Target, Carrier domain-containing protein: MSLTHGKLIGYLRESLNIAHADSESELFSSGLLDSVSMVNLLAFVEQTTGLAIRAEDVTLENFDTPSRIIRFAEASA

Starting nanobody, numbered sequentially along the chain: EVQLQASGGGLVQAGGSLRLSCAASGSSFTILAMAWYRQSPGKERELVAKSLGGMISYADSVKGRFTISNDAAKNTVDLQMNSLKPEDTAVYYCNAAYRLRGVGFGYIDSVWGQGTQVTVSS

A model of the two together, with the target as the first chain:
């Protein structure tokens, strides 16, 4: 199962109502996503990739932008 | 049902400190994220600090003065407020995103605690 920019941006747009996110939009640090939306995003990443995201992996370096999320998912495969 | 209980508010002089605490209770839940908001009379509720896993973010107006910390084993989140200013006067609310254990990933919900008043006198 692979996570693509298209799937991720599509999820942000369609399920989380983030109309103008791109691969470098800061999701958590900018306040673009509230806490529930960010948790739903993490759940989407787990479902799409089959990864078990650990608490210590949930960092700004790994999850604050779509491109960082993709990099994290690829490195963890 | 998950409930949040906020405490630690009070009256303090400018330059002083307070520590707010928010405790989650209920059965069969896991806290995923916690946040502190505040609301002054006549203003909209604003985010103060939020925590999700190792990610922490603060409103610009409180950076360097406020510190959020959590204890997943105790299901608590605290907000240490230092160098308090009259502008920090507000009712402070905690909010949590949680998952019920025994249900799938589609059962993420949120809950608000009751407010705790912080008053900073000049």
């Amino acid at each position: 199962m692979s996570l693509t920019h298209g799937k991720l941006i599509g999820y942000l747009r369609e399920s989380l109502n983030i109309a103008h996110a791109d691969s470098e939009s800061e999701l958590f640090s900018s306040g673009l996503l509230d806490s529930v939306s960010m948790v739903n995003l993490l759940a989407f990443v787990e479902q799409t990739t089959g990864l078990a995201i650990r608490a210590e992996d949930v960092t700004l370096e790994n999850f604050d932008t779509p491109s960082r999320i993709i990099r994290f998912a690829e490195a963890s495969a | 049902e998950v409930q949040l209980q906020a405490s630690g508010g009070g009256l303090v002089q400018a330059g002083g400190s307070l520590r707010l605490s928010c405790a989650a209770s209920g059965s069969s839940f896991t806290i995923l994220a916690m946040a502190w908001y505040r609301q002054s009379p006549g203003k909209e509720r604003e985010l103060v600090a939020k925590s999700l896993g190792g990610m922490i973010s603060y409103a610009d107006s409180v950076k360097g003065r406020f510190t959020i910390s959590n204890d997943a084993a105790k299901n608590t989140v605290d907000l240490q407020m230092n160098s308090l200013k009259p502008e920090d006067t507000a009712v402070y609310y905690c909010n949590a995103a949680y998952r019920l254990r025994g249900v799938g990933f589609g059962y993420i919900d949120s809950v608000w605690g009751q407010g705790t008043q912080v008053t900073v006198s000049s």

All structures and changes in binding described here are computed predictions, and none has been checked by experiment.

## Round 1: L52G

Binder L52, in CDR2, rests against target F28, M38 and V39. What happens when L52G removes its side chain?

Result: Predicted affinity decreases sharply, and the starting design stays. The variant has no reliable modelled pose. Leucine probably fills a hydrophobic space that glycine leaves empty.

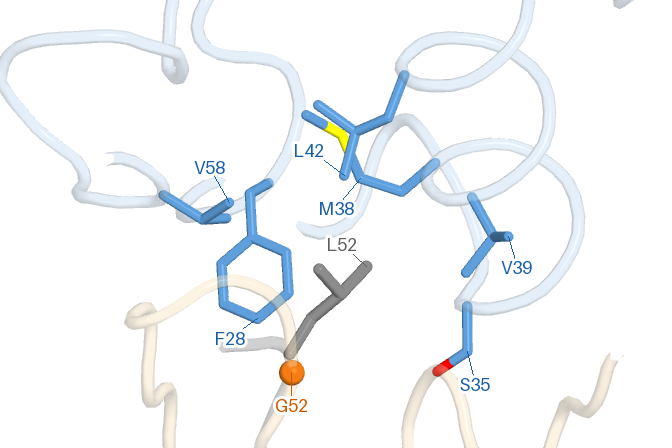
L52G, laid onto the earlier pose near target F28, M38 and V39, with the old side chain gray, the new residue orange and target residues blue. Each close-up shows one of several predicted models, with close polar atoms joined by dashes; the text counts only contacts that most of the models share.

## Round 2: Y107D

Binder Y107, in CDR3, has no consistent contact with the target. Does Y107D, which trades an aromatic ring for a small acid, matter?

Result: Predicted affinity increases greatly, and Y107D is carried forward. D107 has no consistent contact either, but binder F105 now packs against target V39 and L42, and its backbone hydrogen-bonds to target E46. Binder A97 loses target V36, and binder I108 loses target N40. The effect seems indirect, perhaps a shift in CDR3 that seats F105 better.

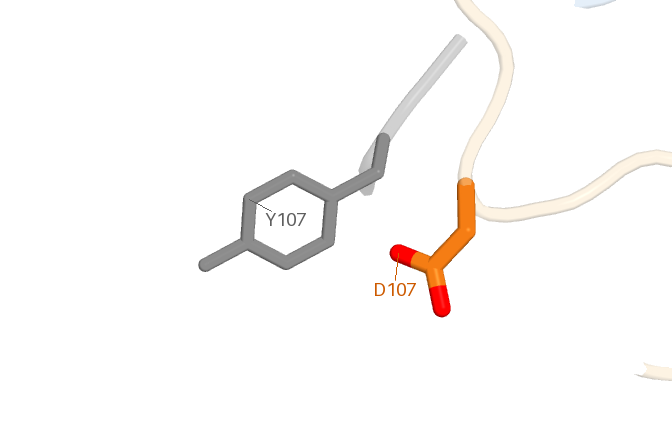
Y107D, with no target residue near enough to draw.

## Round 3: F105L

Binder F105, in CDR3, lies against target V39, L42, A43, I53 and V58, with its backbone bonded to target E46. How does the smaller hydrophobic side chain of F105L fare?

Result: There is a large decrease in predicted affinity, so F105 stays. L105 reaches only target A43 and Q47, and the hydrogen bond is gone. Spanning this nonpolar patch probably takes the broad ring.

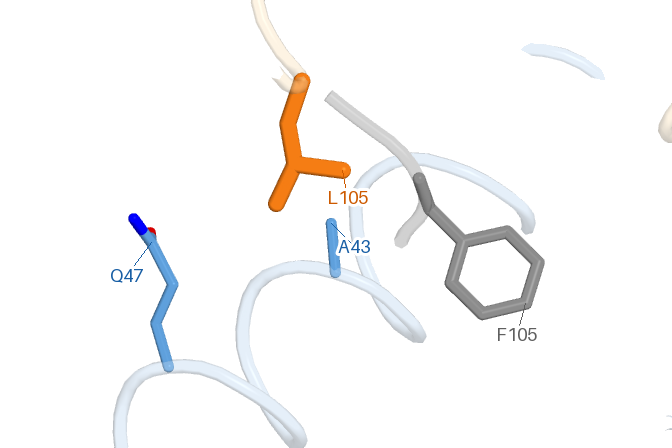
F105L near target A43 and Q47, with the old binder laid onto the new pose.

## Round 4: M55A

Binder M55, in CDR2, nestles among target F28, M38, V58, T59 and L60. What does shortening it with M55A do?

Result: Predicted affinity decreases steeply, and the edit is dropped. The complex can no longer be modelled with confidence. Long, flexible methionine can follow an irregular hydrophobic surface, most of which is likely beyond alanine's reach.

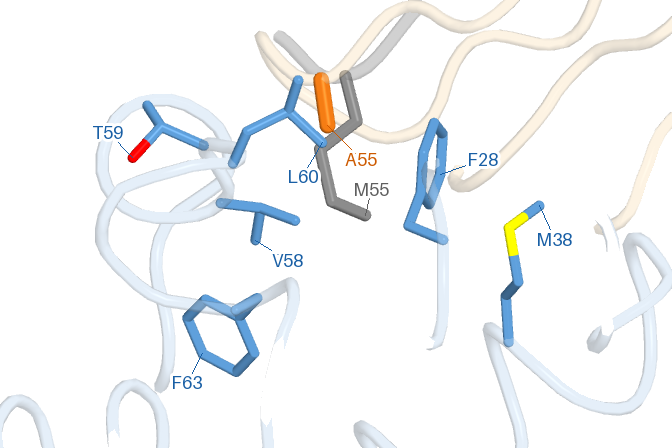
M55A beside target F28, M38, V58, T59, L60 and F63.

## Round 5: A35D

Binder A35, on the CDR1 side, only grazes target S35. What follows when A35D puts a carboxylate there?

Result: Predicted affinity increases, and A35D joins the best design so far. Binder D35 hydrogen-bonds to target S35, while binder L52 loses touch with target L42. Aspartate can accept a bond from a serine hydroxyl, as alanine's methyl group cannot, which plausibly explains the gain.

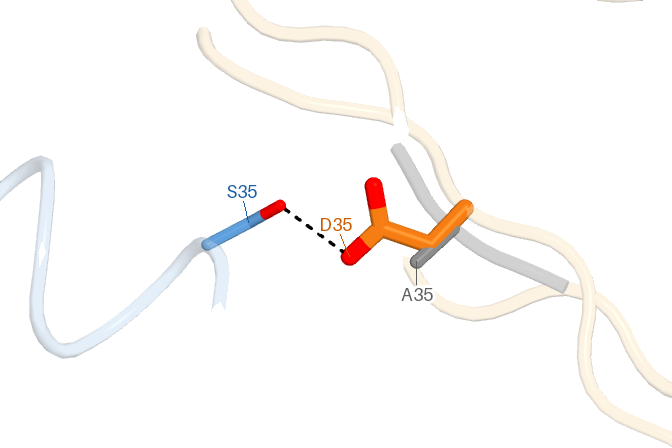
Binder edit A35D next to target S35.

## Round 6: G53N

Binder G53, in CDR2, makes only glancing contact with target V58. How does adding a polar side chain with G53N affect binding?

Result: Predicted affinity decreases, so G53 is kept. N53 packs against target V58 and hydrogen-bonds to the backbone of target A55, and binder D35 gains a bond to the backbone of target S35. These added contacts do not explain the loss. The loop may favor a backbone shape that comes more easily to glycine.

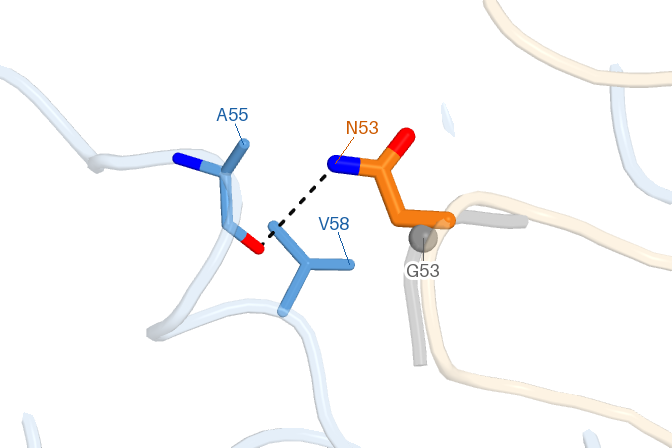
G53N beside target A55 and V58.

## Round 7: K50V

Binder K50, in CDR2, packs against target F28 and hydrogen-bonds to the backbone of target F28 and L33. What is the effect of K50V, which makes it short and nonpolar?

Result: A large decrease in predicted affinity rules the edit out. V50 still touches target F28 but makes neither hydrogen bond. Lysine's value probably lies in delivering an amino group to backbone carbonyls in this target loop.

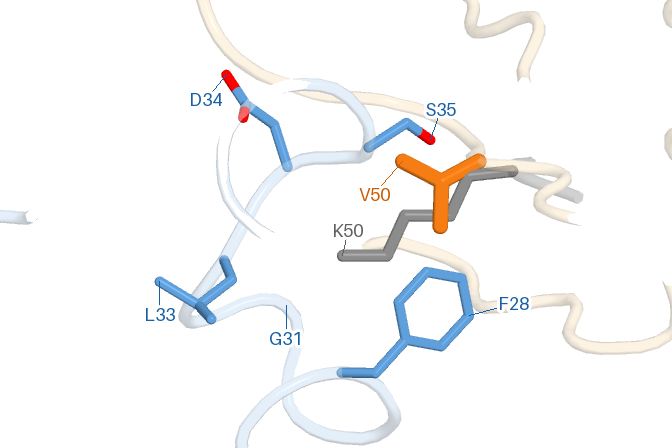
K50V near target F28, G31, L33, D34 and S35.

## Round 8: A33L

Binder A33, in CDR1, just brushes target S35. What does the extra bulk of A33L bring?

Result: Predicted affinity decreases markedly, and A33 stays. L33 packs against target S35, but neighboring binder L32 loses target V39. Leucine may crowd the target helix here, placing a greasy group against a polar serine.

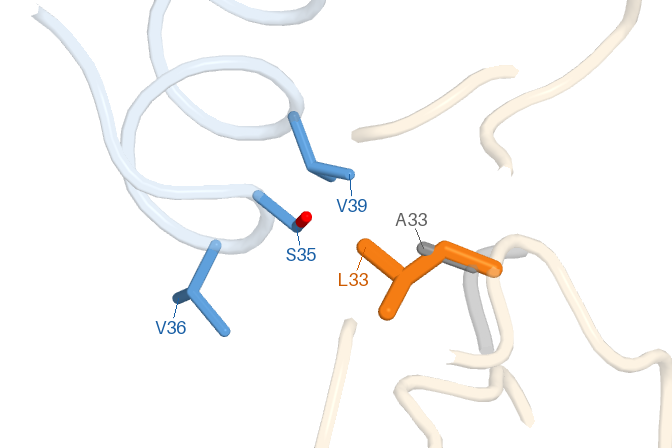
A33L near target S35, V36 and V39.

## Round 9: S51P

Binder S51, in CDR2, has only marginal contact with target F28. How does the design respond to the rigid ring of S51P?

Result: The edit is discarded after a large decrease in predicted affinity. P51 grazes target S35, and binder A33 and D35 gain contacts with that same serine. However, binder S57 loses its hydrogen bond to the backbone of target S29. Proline restricts the backbone and lacks an amide hydrogen, so it may distort the strand between binder K50 and L52.

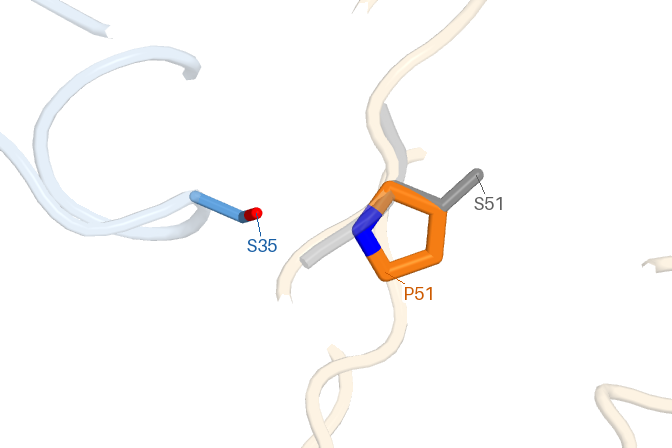
S51P near target S35.

## Round 10: L52D

Binder L52 now sits against target F28, S35, M38 and V39. What happens when L52D gives it a similar shape with a negative charge?

Result: Predicted affinity decreases by a wide margin, so leucine remains. As with glycine, no dependable pose emerges. Burying a carboxylate among mostly nonpolar groups likely costs too much lost hydration.

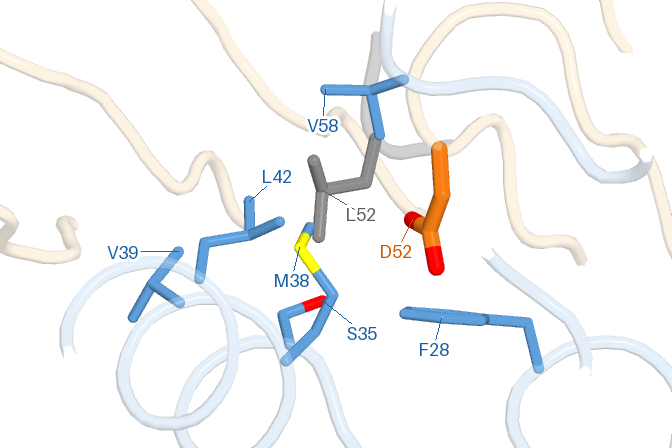
L52D among target F28, S35, M38, V39, L42 and V58.

## Round 11: S51I/M55Y

In CDR2, binder S51 grazes target F28, while binder M55 contacts target F28, M38, V58, T59 and L60. How does S51I/M55Y, which enlarges both, compare?

Result: Predicted affinity decreases, and neither edit is kept. I51 has no lasting contact. Y55 packs only against target F28 and L60, with a backbone-to-backbone hydrogen bond to target V58. Binder S57 loses its contacts with target F28 and S29. A stiff ring may fit less well than methionine, though either edit could be responsible.

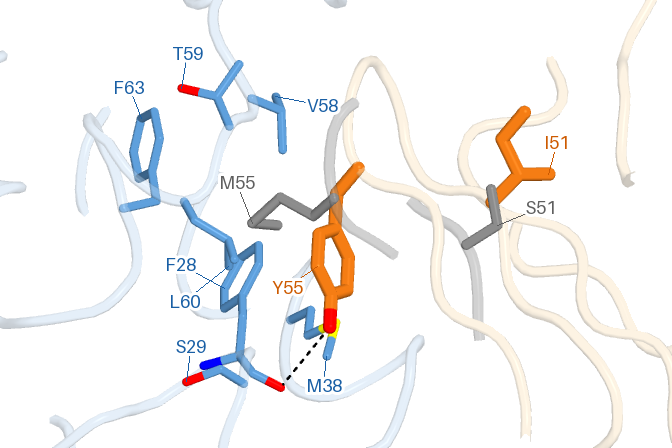
S51I/M55Y, with target F28, S29, M38, V58, T59, L60 and F63.

## Round 12: G54L/A97I

Binder G54, in CDR2, shares a backbone hydrogen bond with target V58, and binder A97, in CDR3, only skims target V36. What comes of adding hydrophobic bulk to both with G54L/A97I?

Result: Predicted affinity increases, and both edits are carried forward. L54 keeps the backbone bond and packs against target E56 and T59. I97 packs against target S35 and V36, although binder L32 loses target V39. Both side chains probably cover previously underused surface, but their contributions cannot be separated.

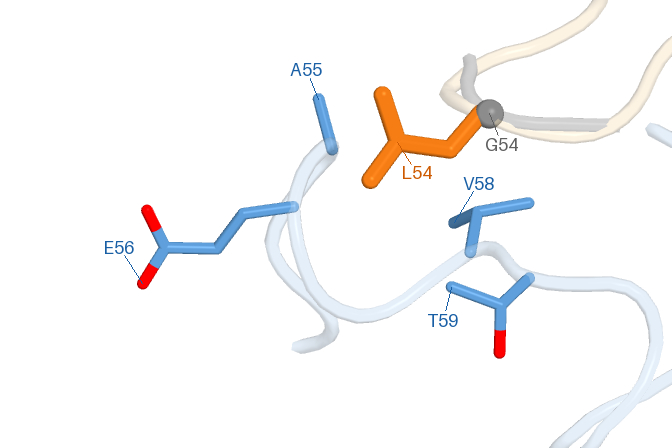
G54L beside target A55, E56, V58 and T59.

## Round 13: L54G/I97F

Binder L54 lies against target E56 and T59 and bonds to the backbone of target V58, while binder I97 covers target S35 and V36. What if L54G/I97F restores the glycine and puts a ring at 97?

Result: Predicted affinity decreases substantially, so L54 and I97 stay. G54 retains only the backbone bond, and F97 touches the same residues as isoleucine. Binder M55 loses a backbone bond to target V58, while binder F105 gains packing against target E46. Lost packing at 54, crowding at 97, or both may be the cause.

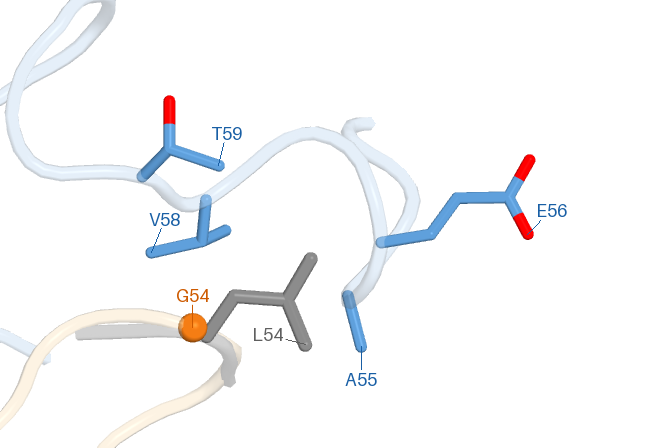
L54G beside target A55, E56, V58 and T59.

## Round 14: G104L/F105L

In CDR3, binder G104 grazes target E46, while binder F105 bonds to that glutamate and covers target V39, L42, A43, I53 and V58. How do the two leucines of G104L/F105L perform?

Result: Predicted affinity decreases, and the pair is set aside. Neither leucine holds a consistent contact, though binder L32 regains target V39. Losing the ring is a likely cause, given round 3, and the separate effect of G104L is unknown.

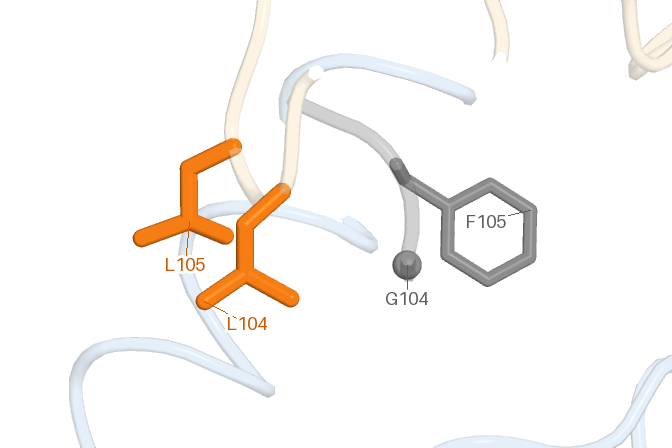
G104L/F105L, with the old binder laid onto the new pose and no target residue near enough to draw.

## Round 15: L52V

Binder L52 contacts target F28, S35, M38 and V39. Does trimming it by one carbon with L52V make a difference?

Result: Predicted affinity is essentially unchanged, and the best design so far keeps leucine. V52 touches the same residues, binder L32 regains target V39, and binder M55 reaches target F63. A branched hydrophobic side chain of either size appears to suit this site.

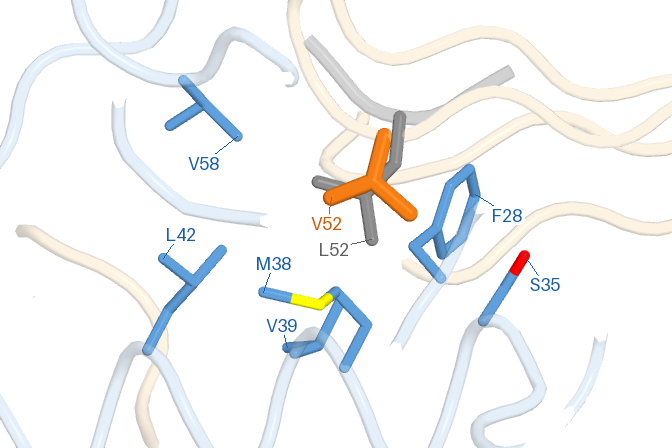
L52V among target F28, S35, M38, V39, L42 and V58.

## Round 16: L54M

Binder L54 packs against target E56 and T59, its backbone bonded to that of target V58. What does the unbranched side chain of L54M change?

Result: Predicted affinity stays about level, so L54 is retained. M54 makes the same contacts, suggesting that this position is not particular about the exact shape of a medium-sized nonpolar side chain.

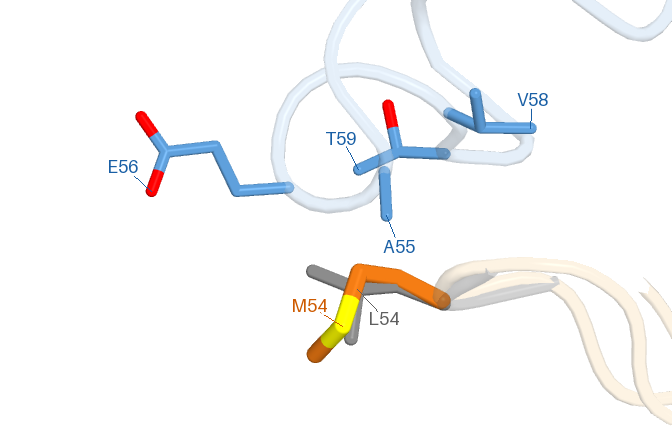
L54M beside target A55, E56, V58 and T59.

## Round 17: S51N/F105L

Binder S51, in CDR2, brushes target F28. Binder F105, in CDR3, spans target V39, L42, A43, I53 and V58 and bonds to target E46. What is the combined effect of S51N/F105L?

Result: Predicted affinity decreases, and neither edit is adopted. N51 still only brushes target F28, L105 keeps just target A43, and binder L32 regains target V39. The missing ring is again the likely cause, although S51N is never tried alone.

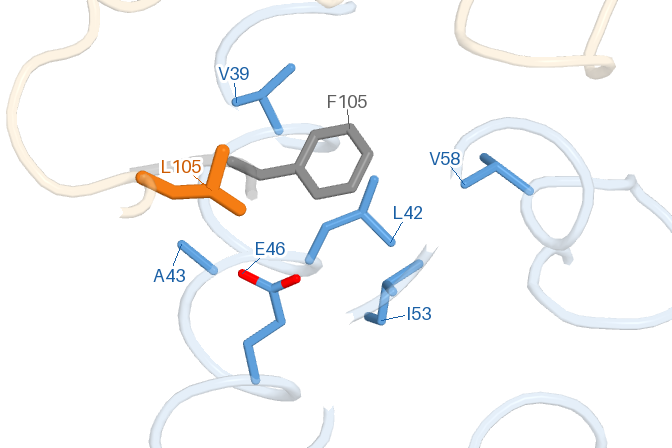
F105L near target V39, L42, A43, E46, I53 and V58.

## Round 18: L52F

Binder L52, in CDR2, rests on target F28, S35, M38 and V39. How does the larger aromatic side chain of L52F do there?

Result: Predicted affinity decreases strongly, so leucine stays. F52 gives up target S35 and extends to target L42 and V58, while binder M55 loses its backbone bond to target V58. The ring may be too large, pushing CDR2 out of position despite its longer reach.

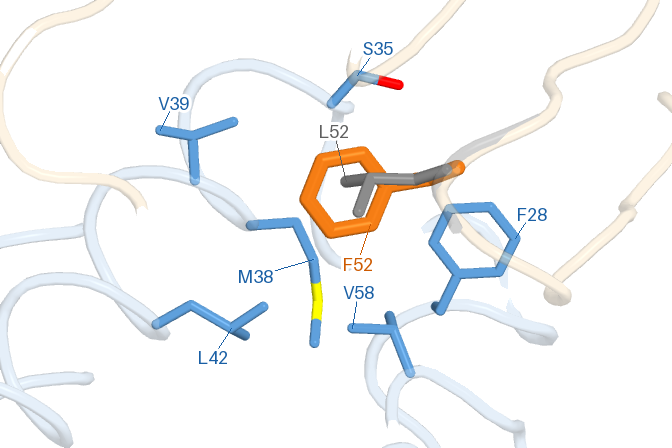
L52F among target F28, S35, M38, V39, L42 and V58.

## What this target wants from a binder

The best design overall comes from round 12 and carries A35D/G54L/A97I/Y107D, with a large increase in predicted affinity over the start.

Final sequence: EVQLQASGGGLVQAGGSLRLSCAASGSSFTILAMDWYRQSPGKERELVAKSLGLMISYADSVKGRFTISNDAAKNTVDLQMNSLKPEDTAVYYCNAIYRLRGVGFGDIDSVWGQGTQVTVSS

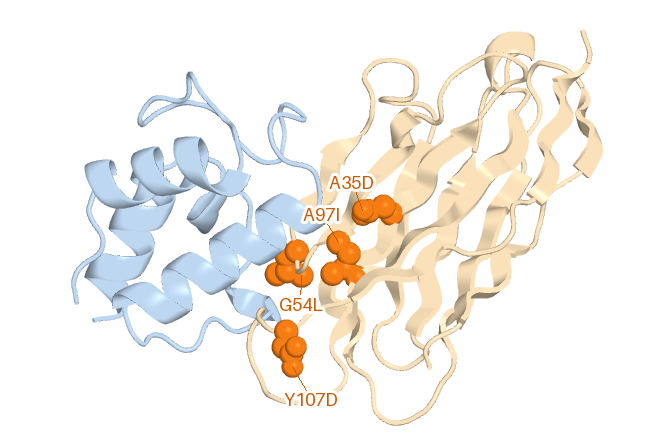
The whole final complex, with the target pale blue, the binder pale orange and side chains that differ from the start as orange spheres.

The predictions favor well-fitted hydrophobic side chains at the core of the interface. Binder position 52 suits leucine or valine against target F28, M38 and V39. Position 55 suits methionine, reaching from target F28 and M38 to V58, T59 and L60. Position 105 suits phenylalanine, spread over target V39, L42, A43, I53 and V58. Leucine at 54 and isoleucine at 97 are favored as a pair, and methionine serves about as well at 54.

Among polar groups, the predictions favor binder K50, bonded to the backbone of target F28 and L33, and binder D35, bonded to target S35. The final model also has backbone bonds from binder 54 and 55 to target V58, and a bond from binder S57 to the backbone of target S29. Aspartate is strongly preferred to tyrosine at binder 107, apparently through an indirect effect on CDR3.

In the binder, the predictions argue against glycine, aspartate or phenylalanine at 52, alanine at 55, leucine at 105, valine at 50 and proline at 51. They also favor keeping A33 and G53 small, since larger residues there add contacts yet lower predicted affinity.